The target is protein YffB from Burkholderiales.

Target sequence: MDEWQNRDMITLYGIPNCDTVKKARAWLDSQGLAYTFHNFKRQGVPLDRIPVWSQALGWERLINRQGMTWQKLTDKQKADAGKLAGAMALMQAESSVIKRPIVEWQDPITTTITLGFDTQTWSMQADELKDNERRASLAKAAG

Starting nanobody, numbered sequentially rather than by an antibody scheme: QVQLQESGGGLVQAGGSLRLSCAASGNIDSNNYMGWYRQAPGKEREFVAAIYGEEYETYADSVKGRFTISRDNAKNTVYLQMNSLKPEDTAVYYCASYLLRYWGQGTQVTVSS

The predicted pose of the binder on its target:
Amino acid sequence: MDEWQNRDMITLYGIPNCDTVKKARAWLDSQGLAYTFHNFKRQGVPLDRIPVWSQALGWERLINRQGMTWQKLTDKQKADAGKLAGAMALMQAESSVIKRPIVEWQDPITTTITLGFDTQTWSMQADELKDNERRASLAKAAG
Amino acid sequence: QVQLQESGGGLVQAGGSLRLSCAASGNIDSNNYMGWYRQAPGKEREFVAAIYGEEYETYADSVKGRFTISRDNAKNTVYLQMNSLKPEDTAVYYCASYLLRYWGQGTQVTVSS
């Protein structure tokens, strides 16, 4: 694997003091799964990743319209966020509006993006990631 | 399944221009996101520009104002117009689609001083 592909196969994006993010990180630790944590407040919102998340999940699903950050927006800001360009700008400017965690599961065979934390779904993702690693290793050894 | 083919690379003097093309085949819906990335020798692959849907474009800070991404949906092709090229832009340029799952083979861009 070349160096740019030696990153952890799991990247978790969010805010560290969020309860759901804390539970998700504790779960990954309990499973012995290595991950990278991207802290929106310290590292900013990654411009190249928002469109990728939008393709996987739908850009409208990324925005929390029930929290205080959304409630404090002006009517114009809320209307603008009903369109793709405005939603992108809002997420870049106000990371607290982004639902979290967003998780990228990258293995040798596929990339899956999930939103939130759910132990049943995450157990299936972790198993699939491990299975795909085994299949990729077997294919390499056979070739 | 999506196949990506880059073209348009070459050798150019600093200050010059090149236009890269990325032709995509396969499922058109998978190509709603198209991105350009580059990798210089000894460096990690880095983001250059992306287009999502009809109207959303984003650029790395290092190329803003010099590079323009565009798309011709009828030809299922994405372009990267690179102006005011610098030696620091020397790299293999890759296009990527569908959750960064599909990548082209890359096209070499070399900018001489």

All structures and binding outcomes here are computed predictions, and none has been measured experimentally.

## Round 1: T58V

The binder's T58, in CDR2, only grazes target L47. Replacing it with valine is predicted to improve binding, so T58V joins the parent.

V58 rests properly against L47. Elsewhere, binder Y56 picks up target A85, while binder R45 loses target W4. Valine keeps threonine's shape but trades the hydroxyl for a methyl, probably a better partner for a leucine.

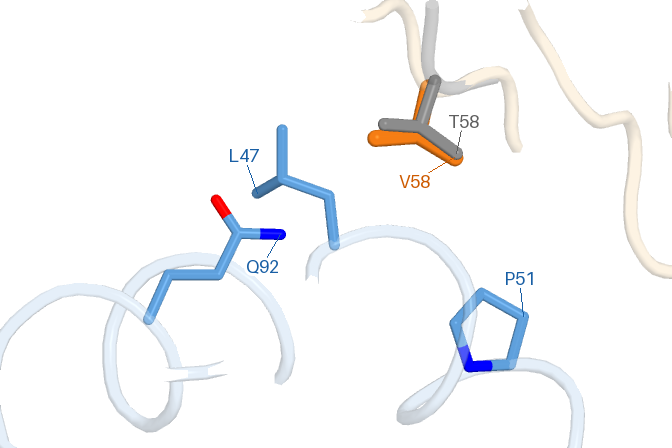
T58V near target L47, P51 and Q92, with the old side chain gray, the new one orange and target residues blue. Only one of the repeated predictions is pictured each time, with dashes for its possible hydrogen bonds; a bond that most other predictions lack is treated as absent in the text.

## Round 2: N32P

In CDR1, N32 makes only glancing contact with target Q55. The calculation strongly disfavors proline here.

P32 sits no more firmly against Q55. Binder Y56 loses target A85, and binder R101 loses its hydrogen bond to the backbone of target I109. Proline may constrain the loop in a way that shifts the wider interface.

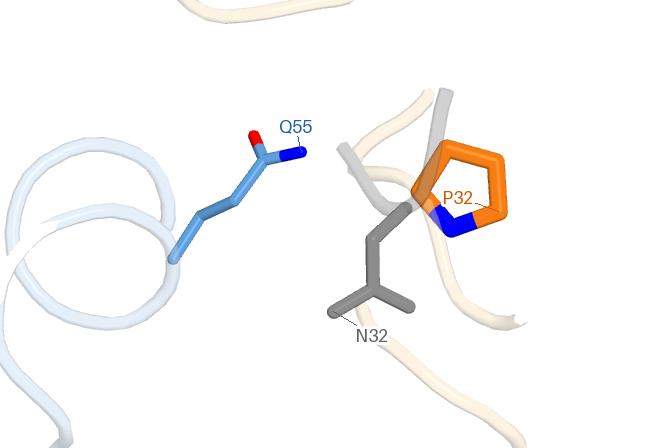
N32P beside target Q55.

## Round 3: L99F

This mutation puts phenylalanine in place of CDR3's L99, which nestles among target V52, Q55, A56 and T111. Predicted binding is much weaker.

The variant cannot be placed reliably on the target. Both side chains are hydrophobic, so the likely problem is shape: a rigid ring may not fit where leucine does.

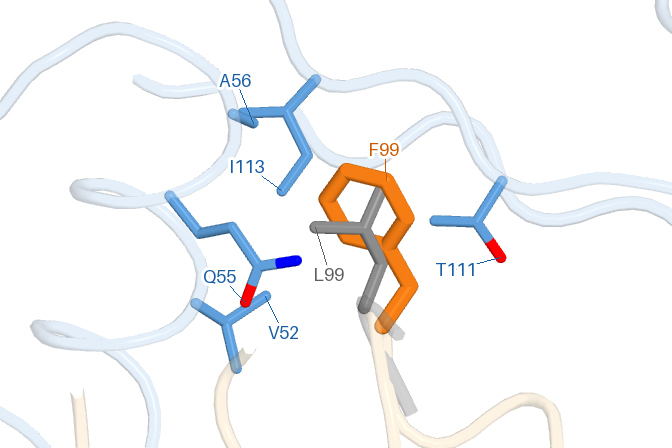
L99F among target V52, Q55, A56, T111 and I113.

## Round 4: Y33A

Y33 in CDR1 lies against target P51 and V52. Cutting it back to alanine is predicted to destabilize the complex.

The binder adopts a different pose, with A33 touching target L47 instead. The ring presumably helps set the binder's orientation by covering the proline and valine, which a methyl cannot do.

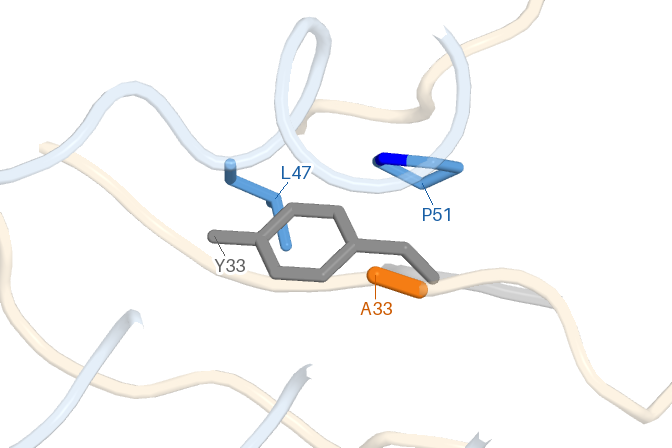
Y33A with target L47 and P51, the old binder laid onto the new pose.

## Round 5: Y56F

CDR2's Y56 contacts target P51, L84, A85 and M88 and hydrogen-bonds to target Q92. Phenylalanine removes just its hydroxyl, and the change is predicted to be highly deleterious.

No dependable binding geometry emerges. Since the ring remains, the hydrogen bond to Q92 looks like an important anchor beside this hydrophobic patch.

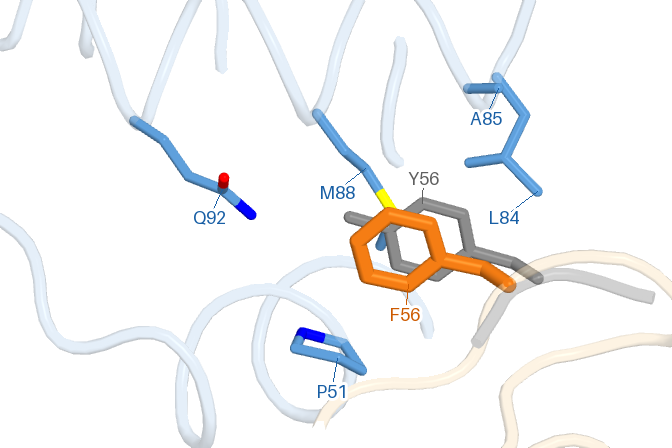
Y56F with target P51, L84, A85, M88 and Q92.

## Round 6: Y52Q

Also in CDR2, Y52 touches target P51, S54, Q55, L84 and M88 and hydrogen-bonds to the S54 backbone. Glutamine in its place is predicted to impair binding severely.

The variant's placement becomes uncertain. Glutamine can form hydrogen bonds, but it probably cannot replace a broad ring against proline, leucine and methionine.

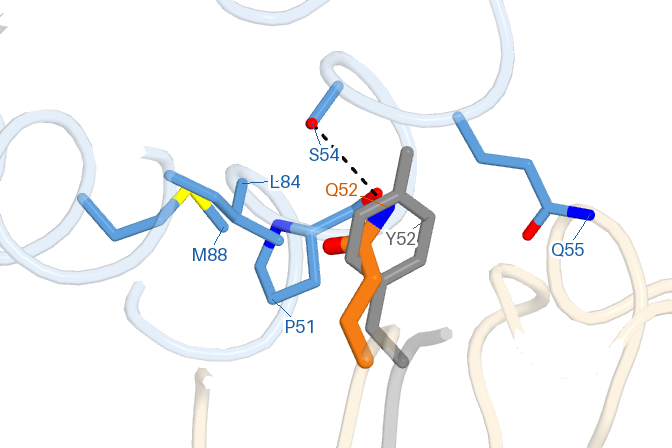
Y52Q with target P51, S54, Q55, L84 and M88.

## Round 7: Y33F

Binder Y33, resting on target P51 and V52, now becomes phenylalanine. This is predicted to stabilize the complex, and the parent carries Y33F alongside T58V from here on.

F33 keeps both contacts and adds target Q55. Binder R101 gains a hydrogen bond to the backbone of target D107, although binder Y56 loses target A85. Taken with Y33A, this suggests the ring is what matters. Unlike the hydroxyl of binder Y56, this one had no hydrogen bond to the target, so removing it may spare the cost of burying a polar group.

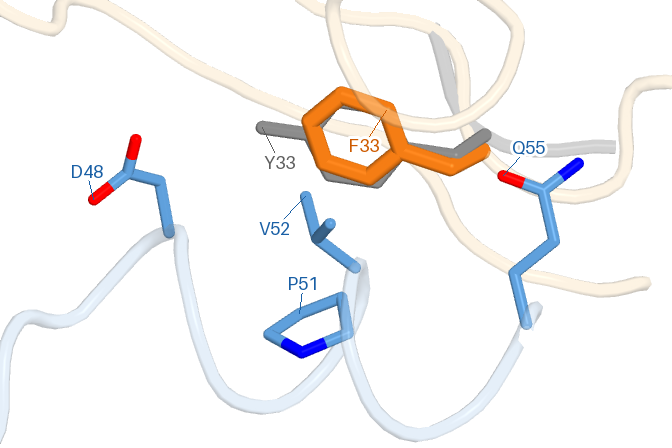
Y33F with target D48, P51, V52 and Q55.

## Round 8: N31L

N31 in CDR1 just brushes target Q55. With leucine there, predicted binding drops sharply.

The variant finds no well-defined position on the target. So faint an original contact does not explain this, though asparagine may support the loop's shape.

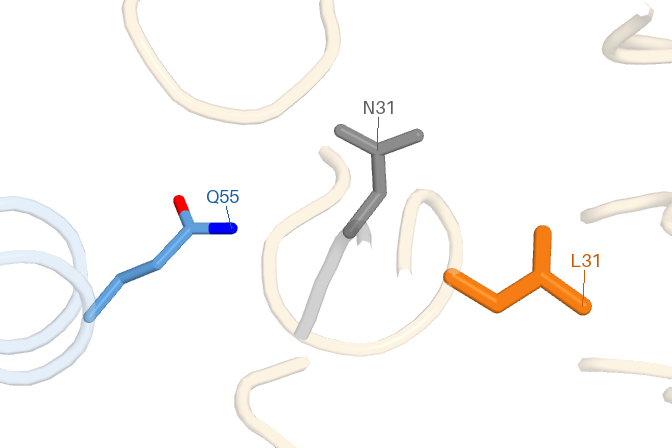
N31L near target Q55, the variant laid onto the earlier design's pose.

## Round 9: Y52A

Alanine replaces binder Y52, which spans target P51, S54, Q55, L84 and M88 and bonds to the S54 backbone. The mutation is heavily disfavored by the calculation.

A52 retains only a marginal contact with P51. Ring and hydrogen bond disappear together, so their shares of the loss cannot be separated.

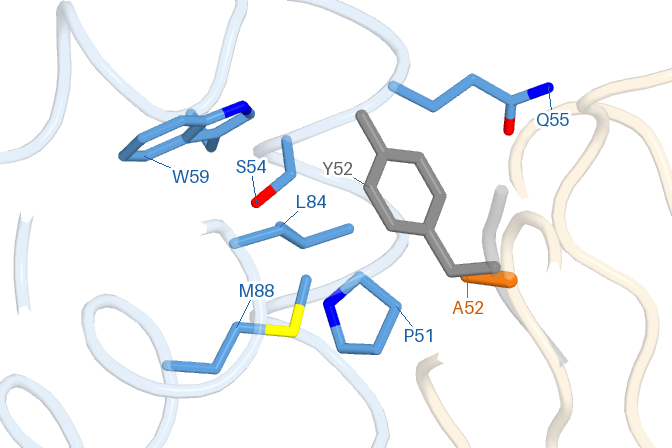
Y52A with target P51, S54, Q55, W59, L84 and M88.

## Round 10: E57T

E57 in CDR2 has no consistent contact with the target. Changing it to threonine is predicted to destabilize the complex substantially.

T57 makes no lasting contact either, but hydrogen bonds to target Q55 rearrange: binder N32 and the F33 backbone gain them, while the backbones of binder S30 and L99 lose theirs. The effect appears indirect, and the contacts leave its cause unclear.

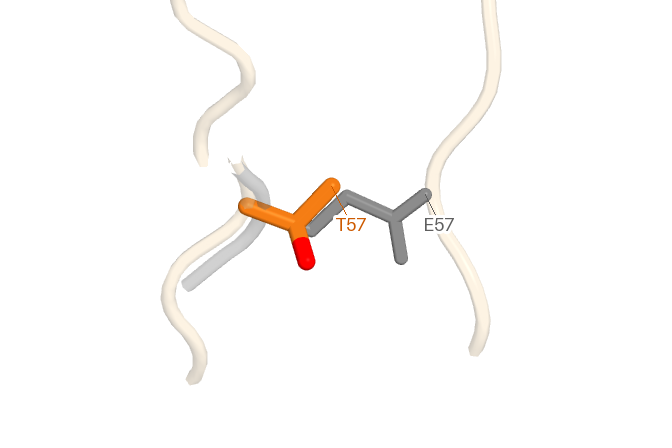
E57T, with no target residue close enough to draw.

## Round 11: S30D

CDR1's S30 hydrogen-bonds to target Q55 through its backbone. Aspartate at this position gives weaker predicted binding.

D30 keeps the same bond, so the contacts do not account for the decline. The added charge may be unhelpful to the loop.

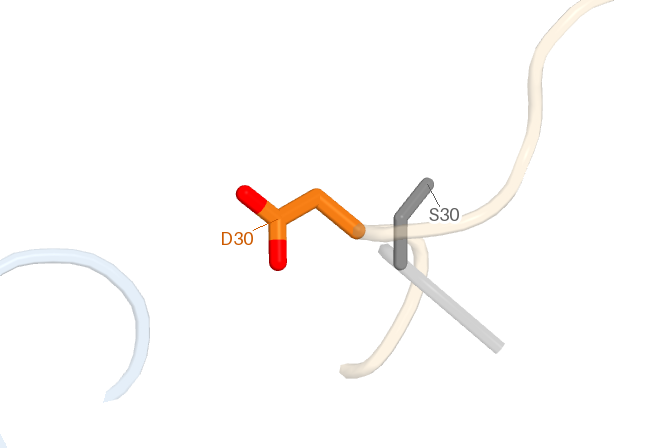
S30D, with no target residue near enough to be shown.

## Round 12: V58I

Binder V58, which leans on target L47, grows by one carbon to isoleucine. The calculation disfavors this by a wide margin.

I58 reaches both L47 and target P51. Binder N32 and F33 gain interactions with target Q55, and binder Y56 regains target A85. However, Y56 loses P51 and its hydrogen bond to target Q92, and the binder's L99 backbone loses its bond to Q55. The larger side chain probably nudges Y56 out of place, echoing Y56F, which also removes the Q92 bond.

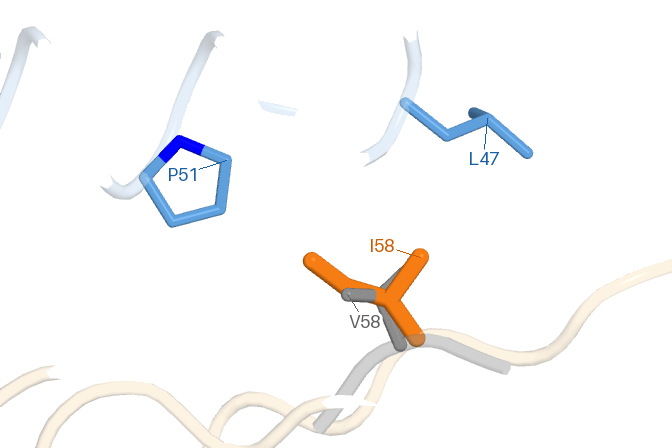
V58I with target L47 and P51.

## Round 13: Y52V

Valine is tried at binder Y52, the tyrosine that bonds to the backbone of target S54 and contacts target P51, Q55, L84 and M88. Predicted binding is far weaker.

The variant has no trustworthy docked position. Together with glutamine and alanine, valine suggests that neither polarity nor a small hydrophobic group substitutes for tyrosine's reach and hydroxyl.

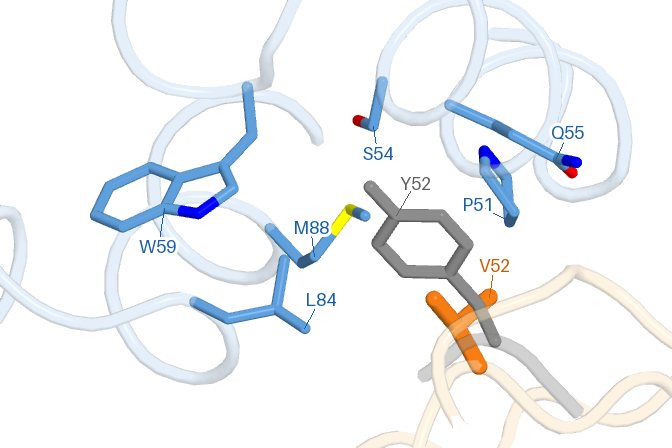
Y52V with target P51, S54, Q55, W59, L84 and M88.

## Round 14: N32I

Binder N32, at the fringe of target Q55, becomes isoleucine. This is predicted to be deleterious.

I32 makes fuller contact with Q55, yet that does not help. Since proline is also disfavored, asparagine's polarity or backbone preferences may suit this loop better.

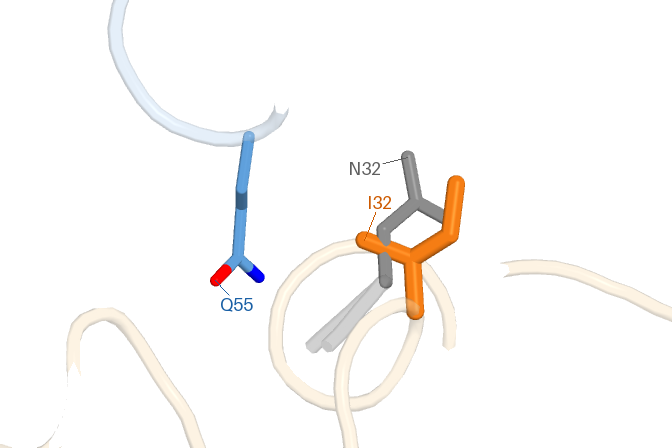
N32I beside target Q55.

## Round 15: Y98Q

Y98 in CDR3 only skims target Q55. Swapping it for glutamine is predicted to impair binding greatly.

Q98 touches Q55 just as lightly, while binder Y56 loses target L84. The tyrosine may brace the binder's own loops, though the contacts cannot establish that.

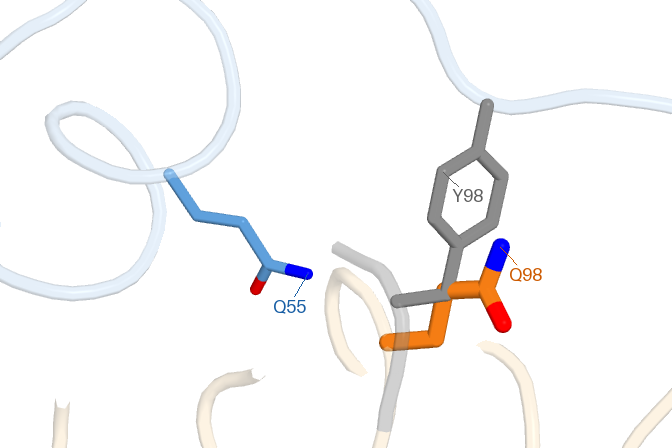
Y98Q beside target Q55.

## Round 16: L100K

CDR3's L100 sits against target V52. Lysine here is predicted to destabilize the complex severely.

The prediction no longer settles on a credible arrangement. Putting a charge against valine is probably costly, and nearby target R49 could repel it.

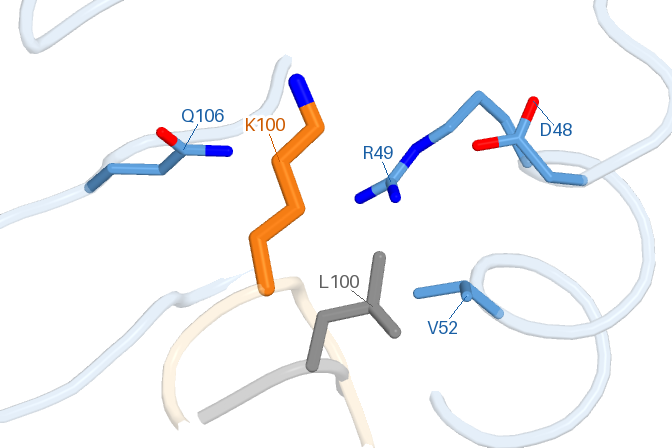
L100K with target D48, R49, V52 and Q106.

## What the predictions favor

The best design combines T58V and Y33F. Its predicted binding is much stronger than the starting nanobody's, and the modelled interface is moderately confident.

Final sequence: QVQLQESGGGLVQAGGSLRLSCAASGNIDSNNFMGWYRQAPGKEREFVAAIYGEEYEVYADSVKGRFTISRDNAKNTVYLQMNSLKPEDTAVYYCASYLLRYWGQGTQVTVSS

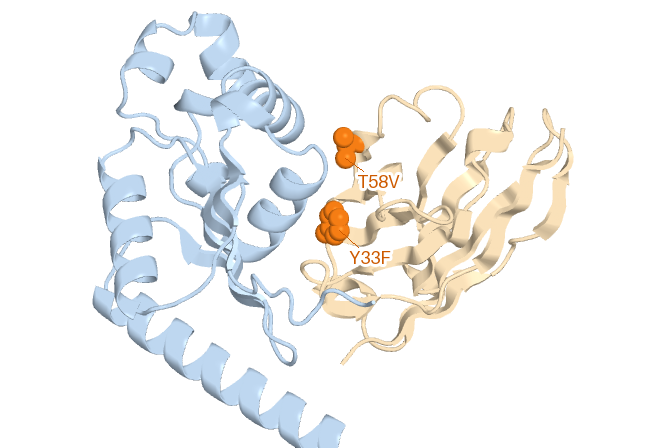
The final complex, target pale blue and binder pale orange, with the side chains changed from the start as orange spheres.

The predictions favor closely fitted hydrophobic side chains over the target's L47, P51 and V52: valine at binder position 58, phenylalanine at 33 and leucines at 99 and 100. They also favor tyrosines at binder positions 52 and 56, where the rings cover target P51, L84 and M88 and hydrogen bonds reach the target's S54 backbone and Q92.

Around this core, the backbones of binder S30 and L99 bond to target Q55, binder Y37 bonds to target D48, and binder F47 meets target L47 and D48. Binder R101 bonds to the target backbone from D107 to I109. None of the binder's Y37, F47 or R101 is varied, so their importance is untested.

The calculation argues against extra bulk at binder positions 58 and 99, removing the rings at 33 and 52, dropping the hydroxyl at 56 and adding charge at 30 or 100. It also favors keeping binder N31, N32, E57 and Y98, even though they have little or no contact with the target.